# An antibody Fv against flagellar protein FliT

Target, FliT from Paenibacillus: MANPVSELLELTERMAEEAENATVEQVDRYMERRRQLFDVMERMDPAERLALLAGFPGQSFQQWESVIEQAMARFKEEAQDKLLRFRRAKQQRTGYDVSAMDTNSFFFDRKK

Starting Fv, numbered sequentially along each of its heavy (HC) and light (LC) chains: VH: EVQLQESGPGLVKPSQSLSLTCTVTGYSITTPAIWNWLRQLPGNKLEWMGYIFNGVSVNYNPSLKRRISITRDTSKNQFFLQLNSVTTEDTATYYCARLFVLNGEINYYWGQGTSVTVSS VL: DIQMTQTTSSLSASLGDRVTISCRASQDVSYRLNWYQQKPDGTVKLLIYYMPWLSSGVPSRFSGSGSGTDYSLTISNLDQDDIATYFCQQAFDGLRTFGGGTKLEIK

Predicted structure:
């Protein structure tokens, strides 16, 4: 890649193209690299930054970021659906005793 | 096809002003680019001096800020360096250079340089 | 002020070699570091703009690495055309300080 702006564009387009099937690890790497690239540009000389941003495809970039954001929202919804299905399956195996439900077993790993 | 050519006096006396011209051919200096001056002091010591951008935005090395002025003349397709109150420590090869983006790629084209000696 | 140190002032290598030129900043410059090549005739070219991005037309056998205060330029498959002095430059503040240069010669 020739500069931080061109890398940001390629990174964002690629993540948007892959967003539907991306793993959490891929999204985490994207977010960290995105943060690093914005940090480089923020501390760049203003004239050099403006020169690199000449012809920046702002509408495409915004659309790519919107696709990525929507995929992140779906990850959250899928986790909630899995929790609901797990609770339903647990209830069927234990009969109708919902008071035996262990509220700590689902969320323990997320604290780490 | 863009060429940058530095020109000006090769010898300047201490306490006077150094004035250099960068003549640009094959391209208009009104096209967006960053127009730099740099110099190489004895001992391979390179130094960025400053730039002019969009004809009005200048940025100078803080070490030179009180002595330096960079301007342009679009009718002649030239930009200029003035360095005031020179001493023998300003003896160097002076370069003009254009920093620009073409097809998403960074380019930094330097002139051939012009030698300036500051001596009594 | 940020000091840029290239501790090796001269380096000899053979054609086809892989060489690494080091550059150290007196403080963290967060990848805001450029590399330049100056040929013996005085011609200067930008190699790397804001590490590790290669400038236009620079062959991929040139690469930059490092972070924080310690940076390197690597030239693989050394070619006769690579005889030059190589300078790093910090782009973190307005001084834009250059290193002292490393002269590469072919033995």

The structures and binding effects described here may be plausible, but all were computed and none was measured.

## The target's N-terminus and acidic residues

The first mutant, HC p.Tyr51Asn / LC p.Trp53His, was expected to reduce affinity relative to the starting design, which served as the reference (the best design so far). In CDR-H2, HC Tyr51 had hydrogen-bonded to target Asp45 and rested against Ala47. In CDR-L2, LC Trp53 had covered target Met1 to Pro4, Leu37 and Val40, with hydrogen bonds to Glu7 and the Asn3 backbone. Both swaps shrank a contacting side chain, but the mutant could not be placed reliably and neither could be blamed individually.

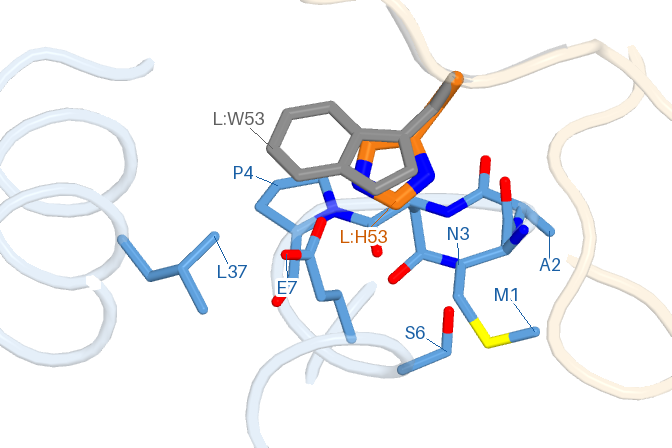
LC p.Trp53His overlaid on the reference pose, with the old side chain gray, the new one orange, and target residues including Met1 to Pro4 and Glu7 blue. Here and below, any dashes link polar atoms that lie close in one sampled model; the text follows the consensus of the predictions, so the two can differ.

With LC p.Trp53Tyr alone, predicted binding was reduced. No dependable binding mode emerged, so the new contacts were unknown. Tyrosine kept an aromatic ring and a hydrogen-bond donor, but may have offered too little surface to replace the indole in this background.

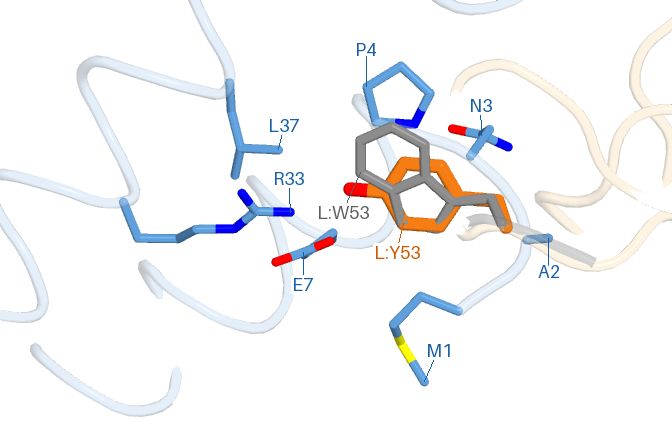
LC p.Trp53Tyr overlaid on the reference pose, near target Met1 to Pro4, Glu7 and Arg33.

The predicted effect of LC p.Trp53Met was also negative. The position of the Fv was again uncertain. Methionine is hydrophobic but flexible, and lacks both the flat face and the donor that tryptophan had presented to the target.

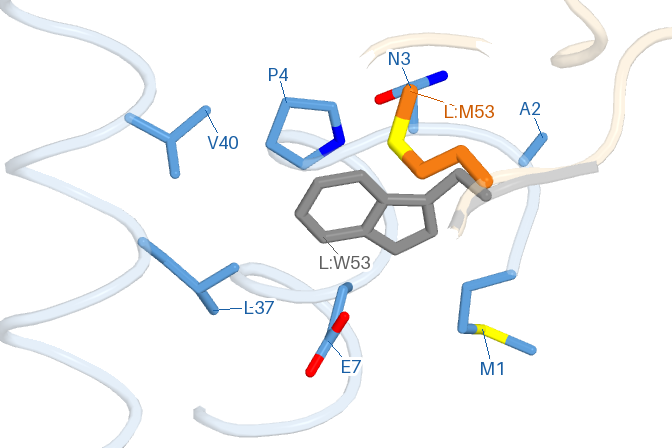
LC p.Trp53Met superimposed on the reference pose, with target Met1 to Pro4, Leu37 and Val40.

For LC p.Trp53Tyr / LC p.Ala91Lys, computed binding went up, and this mutant became the reference. In CDR-L3, LC Ala91 had made no lasting contact, whereas lysine reached target Glu48 and formed a salt bridge. LC Tyr53 gave up target Leu37, Val40 and the Asn3 backbone bond, but still covered the N-terminus and hydrogen-bonded to both Glu7 and Arg33. Since the tyrosine swap alone had been unfavorable, the gain pointed to the lysine, probably through its charge pairing.

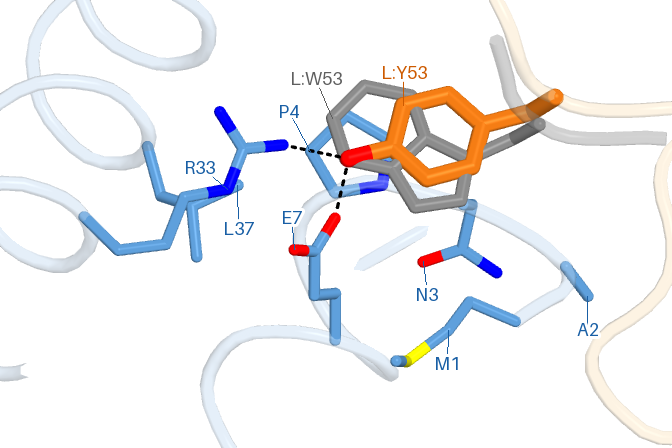
LC p.Trp53Tyr beside target Met1 to Pro4, Glu7 and Arg33.

## CDR-L2 and the surrounding contacts

HC p.Tyr51Phe / LC p.Arg32His was predicted to be severely damaging. The HC swap removed the hydroxyl that had bonded to target Asp45. The LC swap, in CDR-L1, removed an arginine that had bonded to the backbone of target Asp39 while lying against the like-charged Arg43. Either lost bond might have mattered, but there was no trustworthy model of the complex to inspect.

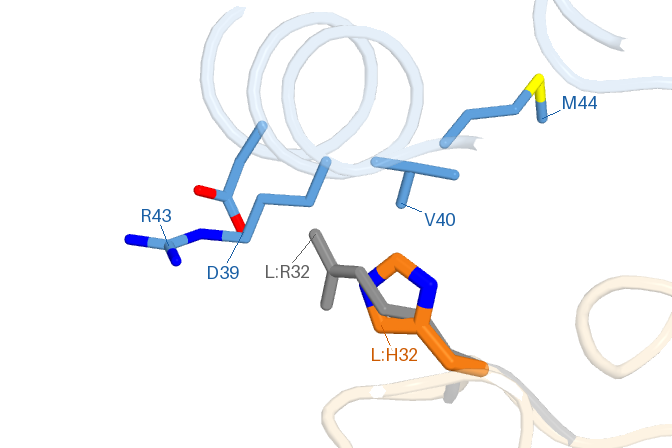
LC p.Arg32His overlaid on the reference pose, near target Asp39, Val40, Arg43 and Met44.

Computed binding went down with HC p.Ile34Leu / LC p.Tyr53Trp. In CDR-H1, leucine touched target Ala47 and Glu48 just as isoleucine had. The restored tryptophan regained target Leu37 and Val40 and kept the Glu7 hydrogen bond, but lost the one to Arg33. The cost could have come from that exchange or from the different branching of leucine.

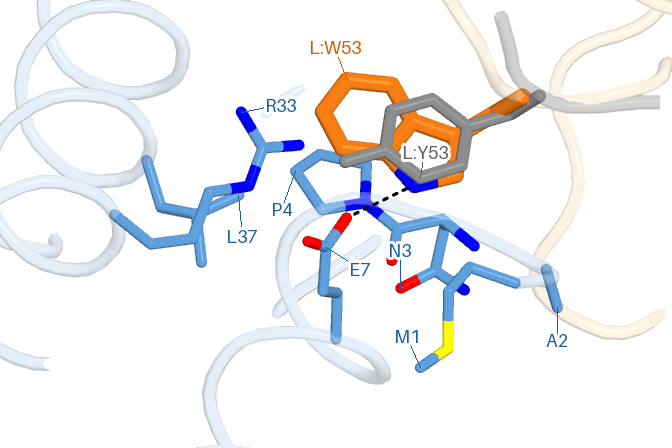
LC p.Tyr53Trp with target Met1 to Pro4, Glu7, Arg33 and Leu37.

The mutant HC p.Leu99Phe / LC p.Tyr53Gln was likewise expected to reduce affinity. In CDR-H3, phenylalanine lay against target Glu48 as leucine had, finding no new partner. Glutamine kept the bond to target Glu7 but lost Met1, Pro4 and Arg33. This suggested that a polar group could not stand in for the whole tyrosine, although the HC swap may have contributed.

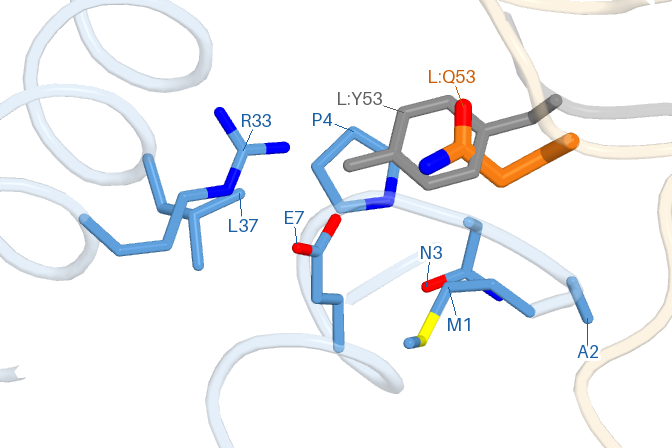
LC p.Tyr53Gln near target Met1 to Pro4, Glu7 and Arg33.

LC p.Tyr49His / LC p.Tyr53Trp left predicted binding essentially unchanged, and the reference was kept. At framework position LC 49, histidine preserved the hydrogen bond to target Glu48 but not the packing against it. Tryptophan again traded target Arg33 for Leu37 and Val40, while LC Tyr50 gained a bond to the backbone of target Asp45. Gains and losses seemed to cancel.

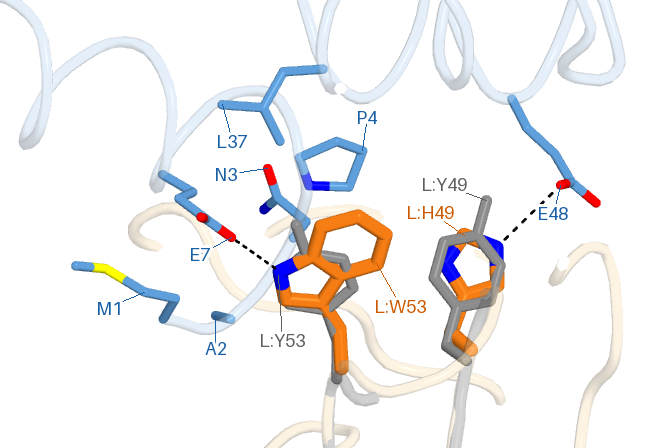
LC p.Tyr49His / LC p.Tyr53Trp with target Met1 to Pro4, Glu7 and Glu48.

For the single swap LC p.Tyr53Ile, the predicted effect was negative. Isoleucine touched target Met1, Pro4 and Val40, but could not hydrogen-bond to Glu7 or Arg33. Nearby, LC Arg32 moved its backbone bond from target Asp39 to Arg43, LC Tyr31 met target Arg43, and LC Tyr49 met target Met44. These adjustments apparently did not make up for the missing ring and hydroxyl.

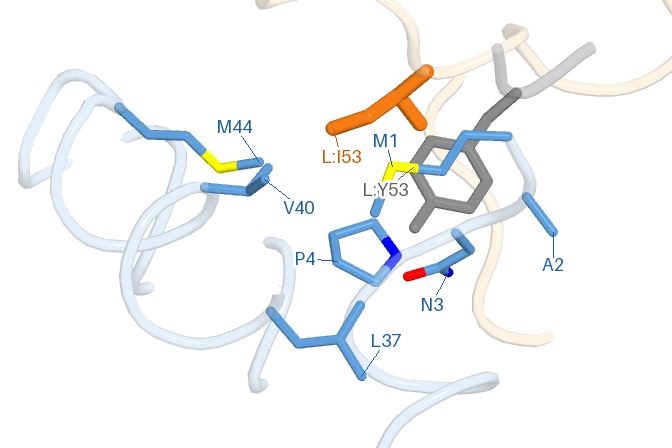
LC p.Tyr53Ile among target Met1 to Pro4, Leu37, Val40 and Met44.

LC p.Tyr49Trp / LC p.Tyr50Gln was predicted to be tolerated, with no clear gain, and was not carried forward. LC Trp49 exchanged a hydrogen bond to target Glu48 for broader packing across Pro4, Met44, Glu48 and Leu52. LC Gln50 only grazed target Val40 and Met44, where tyrosine had rested on Met44, and LC Arg32 lost its bond to target Asp39. The added surface may have offset these losses.

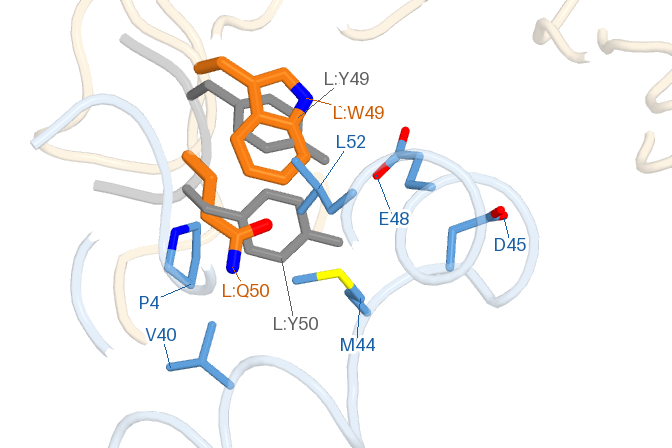
LC p.Tyr49Trp / LC p.Tyr50Gln with target Pro4, Val40, Met44, Glu48 and Leu52.

With HC p.Tyr51Phe / LC p.Tyr53His, computed binding went down sharply. The swaps removed the hydroxyls that had engaged target Asp45, Glu7 and Arg33, and no convincing complex was obtained. Both mutants carrying HC Phe51 had now fared very poorly, hinting that the Asp45 bond mattered, though that swap was never tested alone.

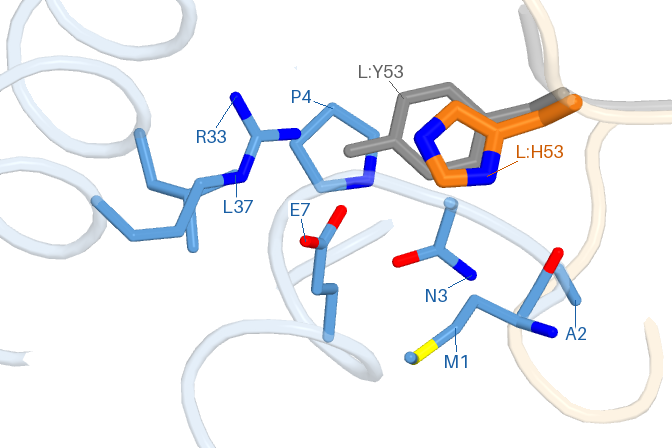
LC p.Tyr53His overlaid on the reference pose, beside target Met1 to Pro4, Glu7 and Arg33.

Predicted binding was about unchanged by LC p.Tyr53Trp / LC p.Leu54Ser, so the reference stood. LC position 54 only brushed the target's N-terminus as either leucine or serine, and tryptophan again reached target Leu37 and Val40 while bonding to Glu7. Its presence in a second neutral mutant suggested, without proving, that HC Leu34 had caused the earlier decline.

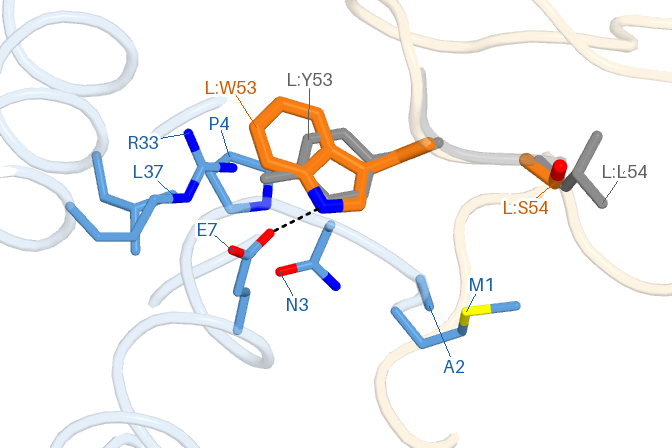
LC p.Tyr53Trp / LC p.Leu54Ser near target Met1 to Pro4, Glu7 and Leu37.

## Polar contacts at target Asp45, Glu48 and Glu7

LC p.Ser30Gly / LC p.Arg96Tyr was predicted to be advantageous, and both swaps entered the reference. In CDR-L3, LC Arg96 had formed salt bridges with target Asp45 and Glu48, while tyrosine instead lay against Asp45 and hydrogen-bonded to it. With LC Lys91 already paired to target Glu48, a second positive charge may have been dispensable. In CDR-L1, LC Gly30 made glancing contact with target Val40 where serine had no steady partner. Glycine could also have relaxed the loop, so the credit could not be assigned.

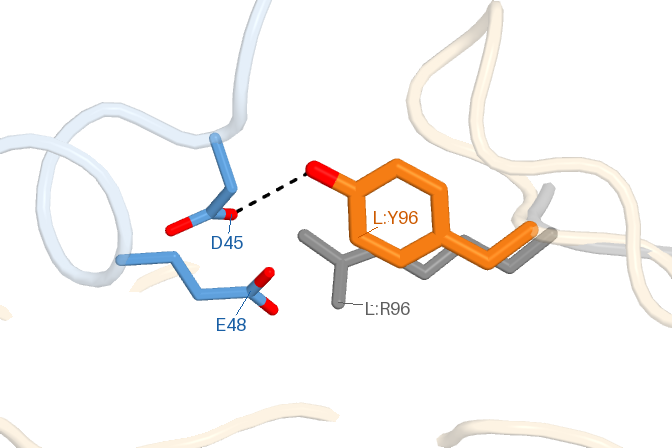
LC p.Arg96Tyr with target Asp45 and Glu48.

On this new reference, LC p.Tyr53Phe was expected to reduce affinity greatly. Only the hydroxyl that had bonded to target Glu7 and Arg33 was removed, yet the Fv could no longer be positioned with confidence. The site therefore seemed to need hydrogen bonding as well as a sizeable ring, a combination that tyrosine and tryptophan both offered.

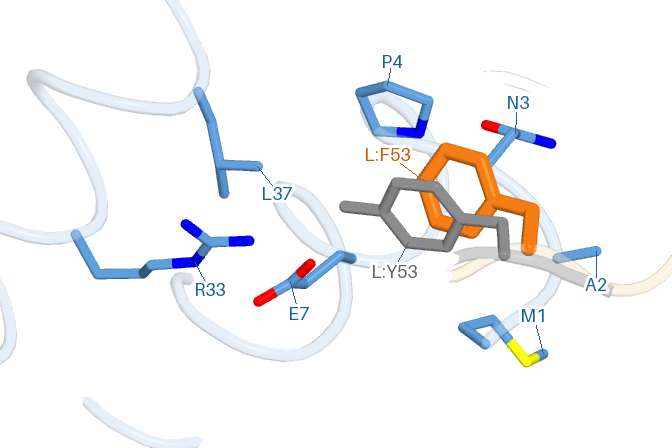
LC p.Tyr53Phe superimposed on the reference pose, near target Met1 to Pro4, Glu7 and Arg33.

The predicted effect of HC p.Leu99Arg / LC p.Tyr96Glu was strongly negative. HC Leu99 had rested against target Glu48, and LC Tyr96 had bonded to target Asp45. Glutamate would probably be repelled by that acidic pair, and arginine, despite its complementary charge, may not have fitted. Without a reliable structure, both explanations remained conjecture.

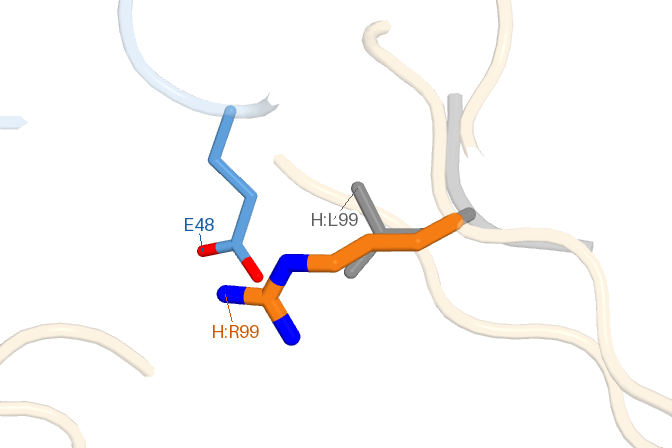
HC p.Leu99Arg overlaid on the reference pose, next to target Glu48.

## CDR-L1 and target Arg43

Predicted binding was improved by LC p.Arg32Leu, which was carried forward. Arginine had formed a salt bridge and a backbone hydrogen bond with target Asp39, but sat close to the positive Arg43. Leucine gave up those bonds and nestled against target Arg43 and Met44. Elsewhere, LC Phe92 gained contact with target Arg43, LC Tyr50 with target Glu48, and LC Tyr49 bonded to the backbone of target Ala2. Nonpolar packing together with relief of repulsion plausibly outweighed the lost bonds.

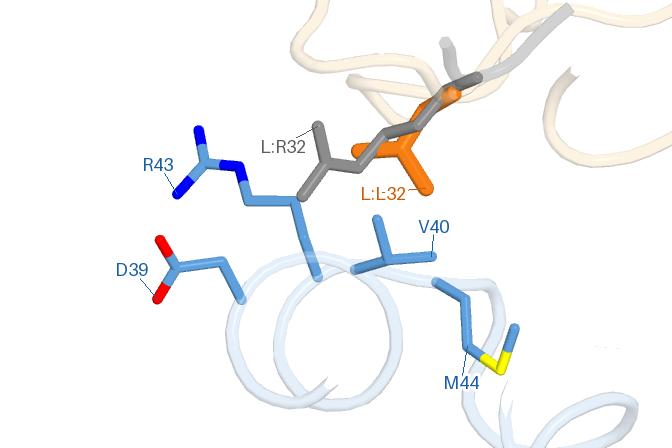
LC p.Arg32Leu with target Asp39, Val40, Arg43 and Met44.

## The whole interface

That mutant was the best design overall: VH: EVQLQESGPGLVKPSQSLSLTCTVTGYSITTPAIWNWLRQLPGNKLEWMGYIFNGVSVNYNPSLKRRISITRDTSKNQFFLQLNSVTTEDTATYYCARLFVLNGEINYYWGQGTSVTVSS VL: DIQMTQTTSSLSASLGDRVTISCRASQDVGYLLNWYQQKPDGTVKLLIYYMPYLSSGVPSRFSGSGSGTDYSLTISNLDQDDIATYFCQQKFDGLYTFGGGTKLEIK

It carried LC p.Ser30Gly / p.Arg32Leu / p.Trp53Tyr / p.Ala91Lys / p.Arg96Tyr with an unaltered HC. Its predicted binding was greatly improved over the start, and its interface was modelled with confidence.

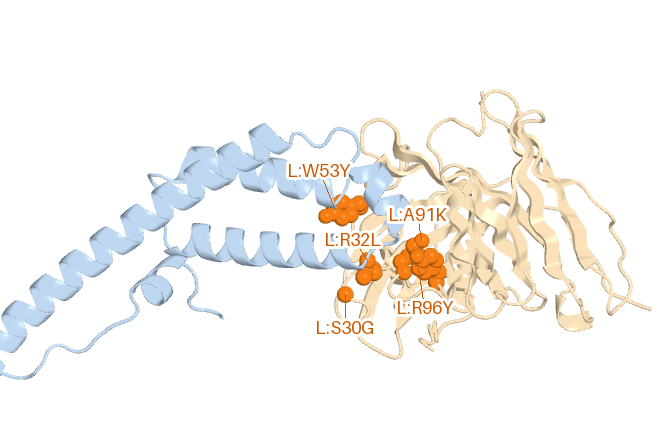
The final complex, with the target pale blue, the Fv pale orange and the side chains that differ from the start as orange spheres.

The predictions favored a binder that met target Glu48 with a lysine at LC 91, and target Asp45 with hydrogen-bonding tyrosines at HC 51 and LC 96, although those two were only examined in paired swaps. Over the target's N-terminus, they preferred a large aromatic donor at LC 53: tyrosine, with tryptophan a likely alternative. Beside target Arg43, they favored nonpolar leucine over arginine at LC 32. The retained hydrophobic HC Ile34, Phe53, Leu99, Val101 and Ile106 covered the target helix from Ala47 to Leu52, while LC 49, 50 and 54 appeared more permissive.

The predictions argued against small or purely nonpolar side chains at LC 53 and, less directly, against losing the HC Tyr51 hydroxyl or pairing an acidic LC 96 with arginine at HC 99.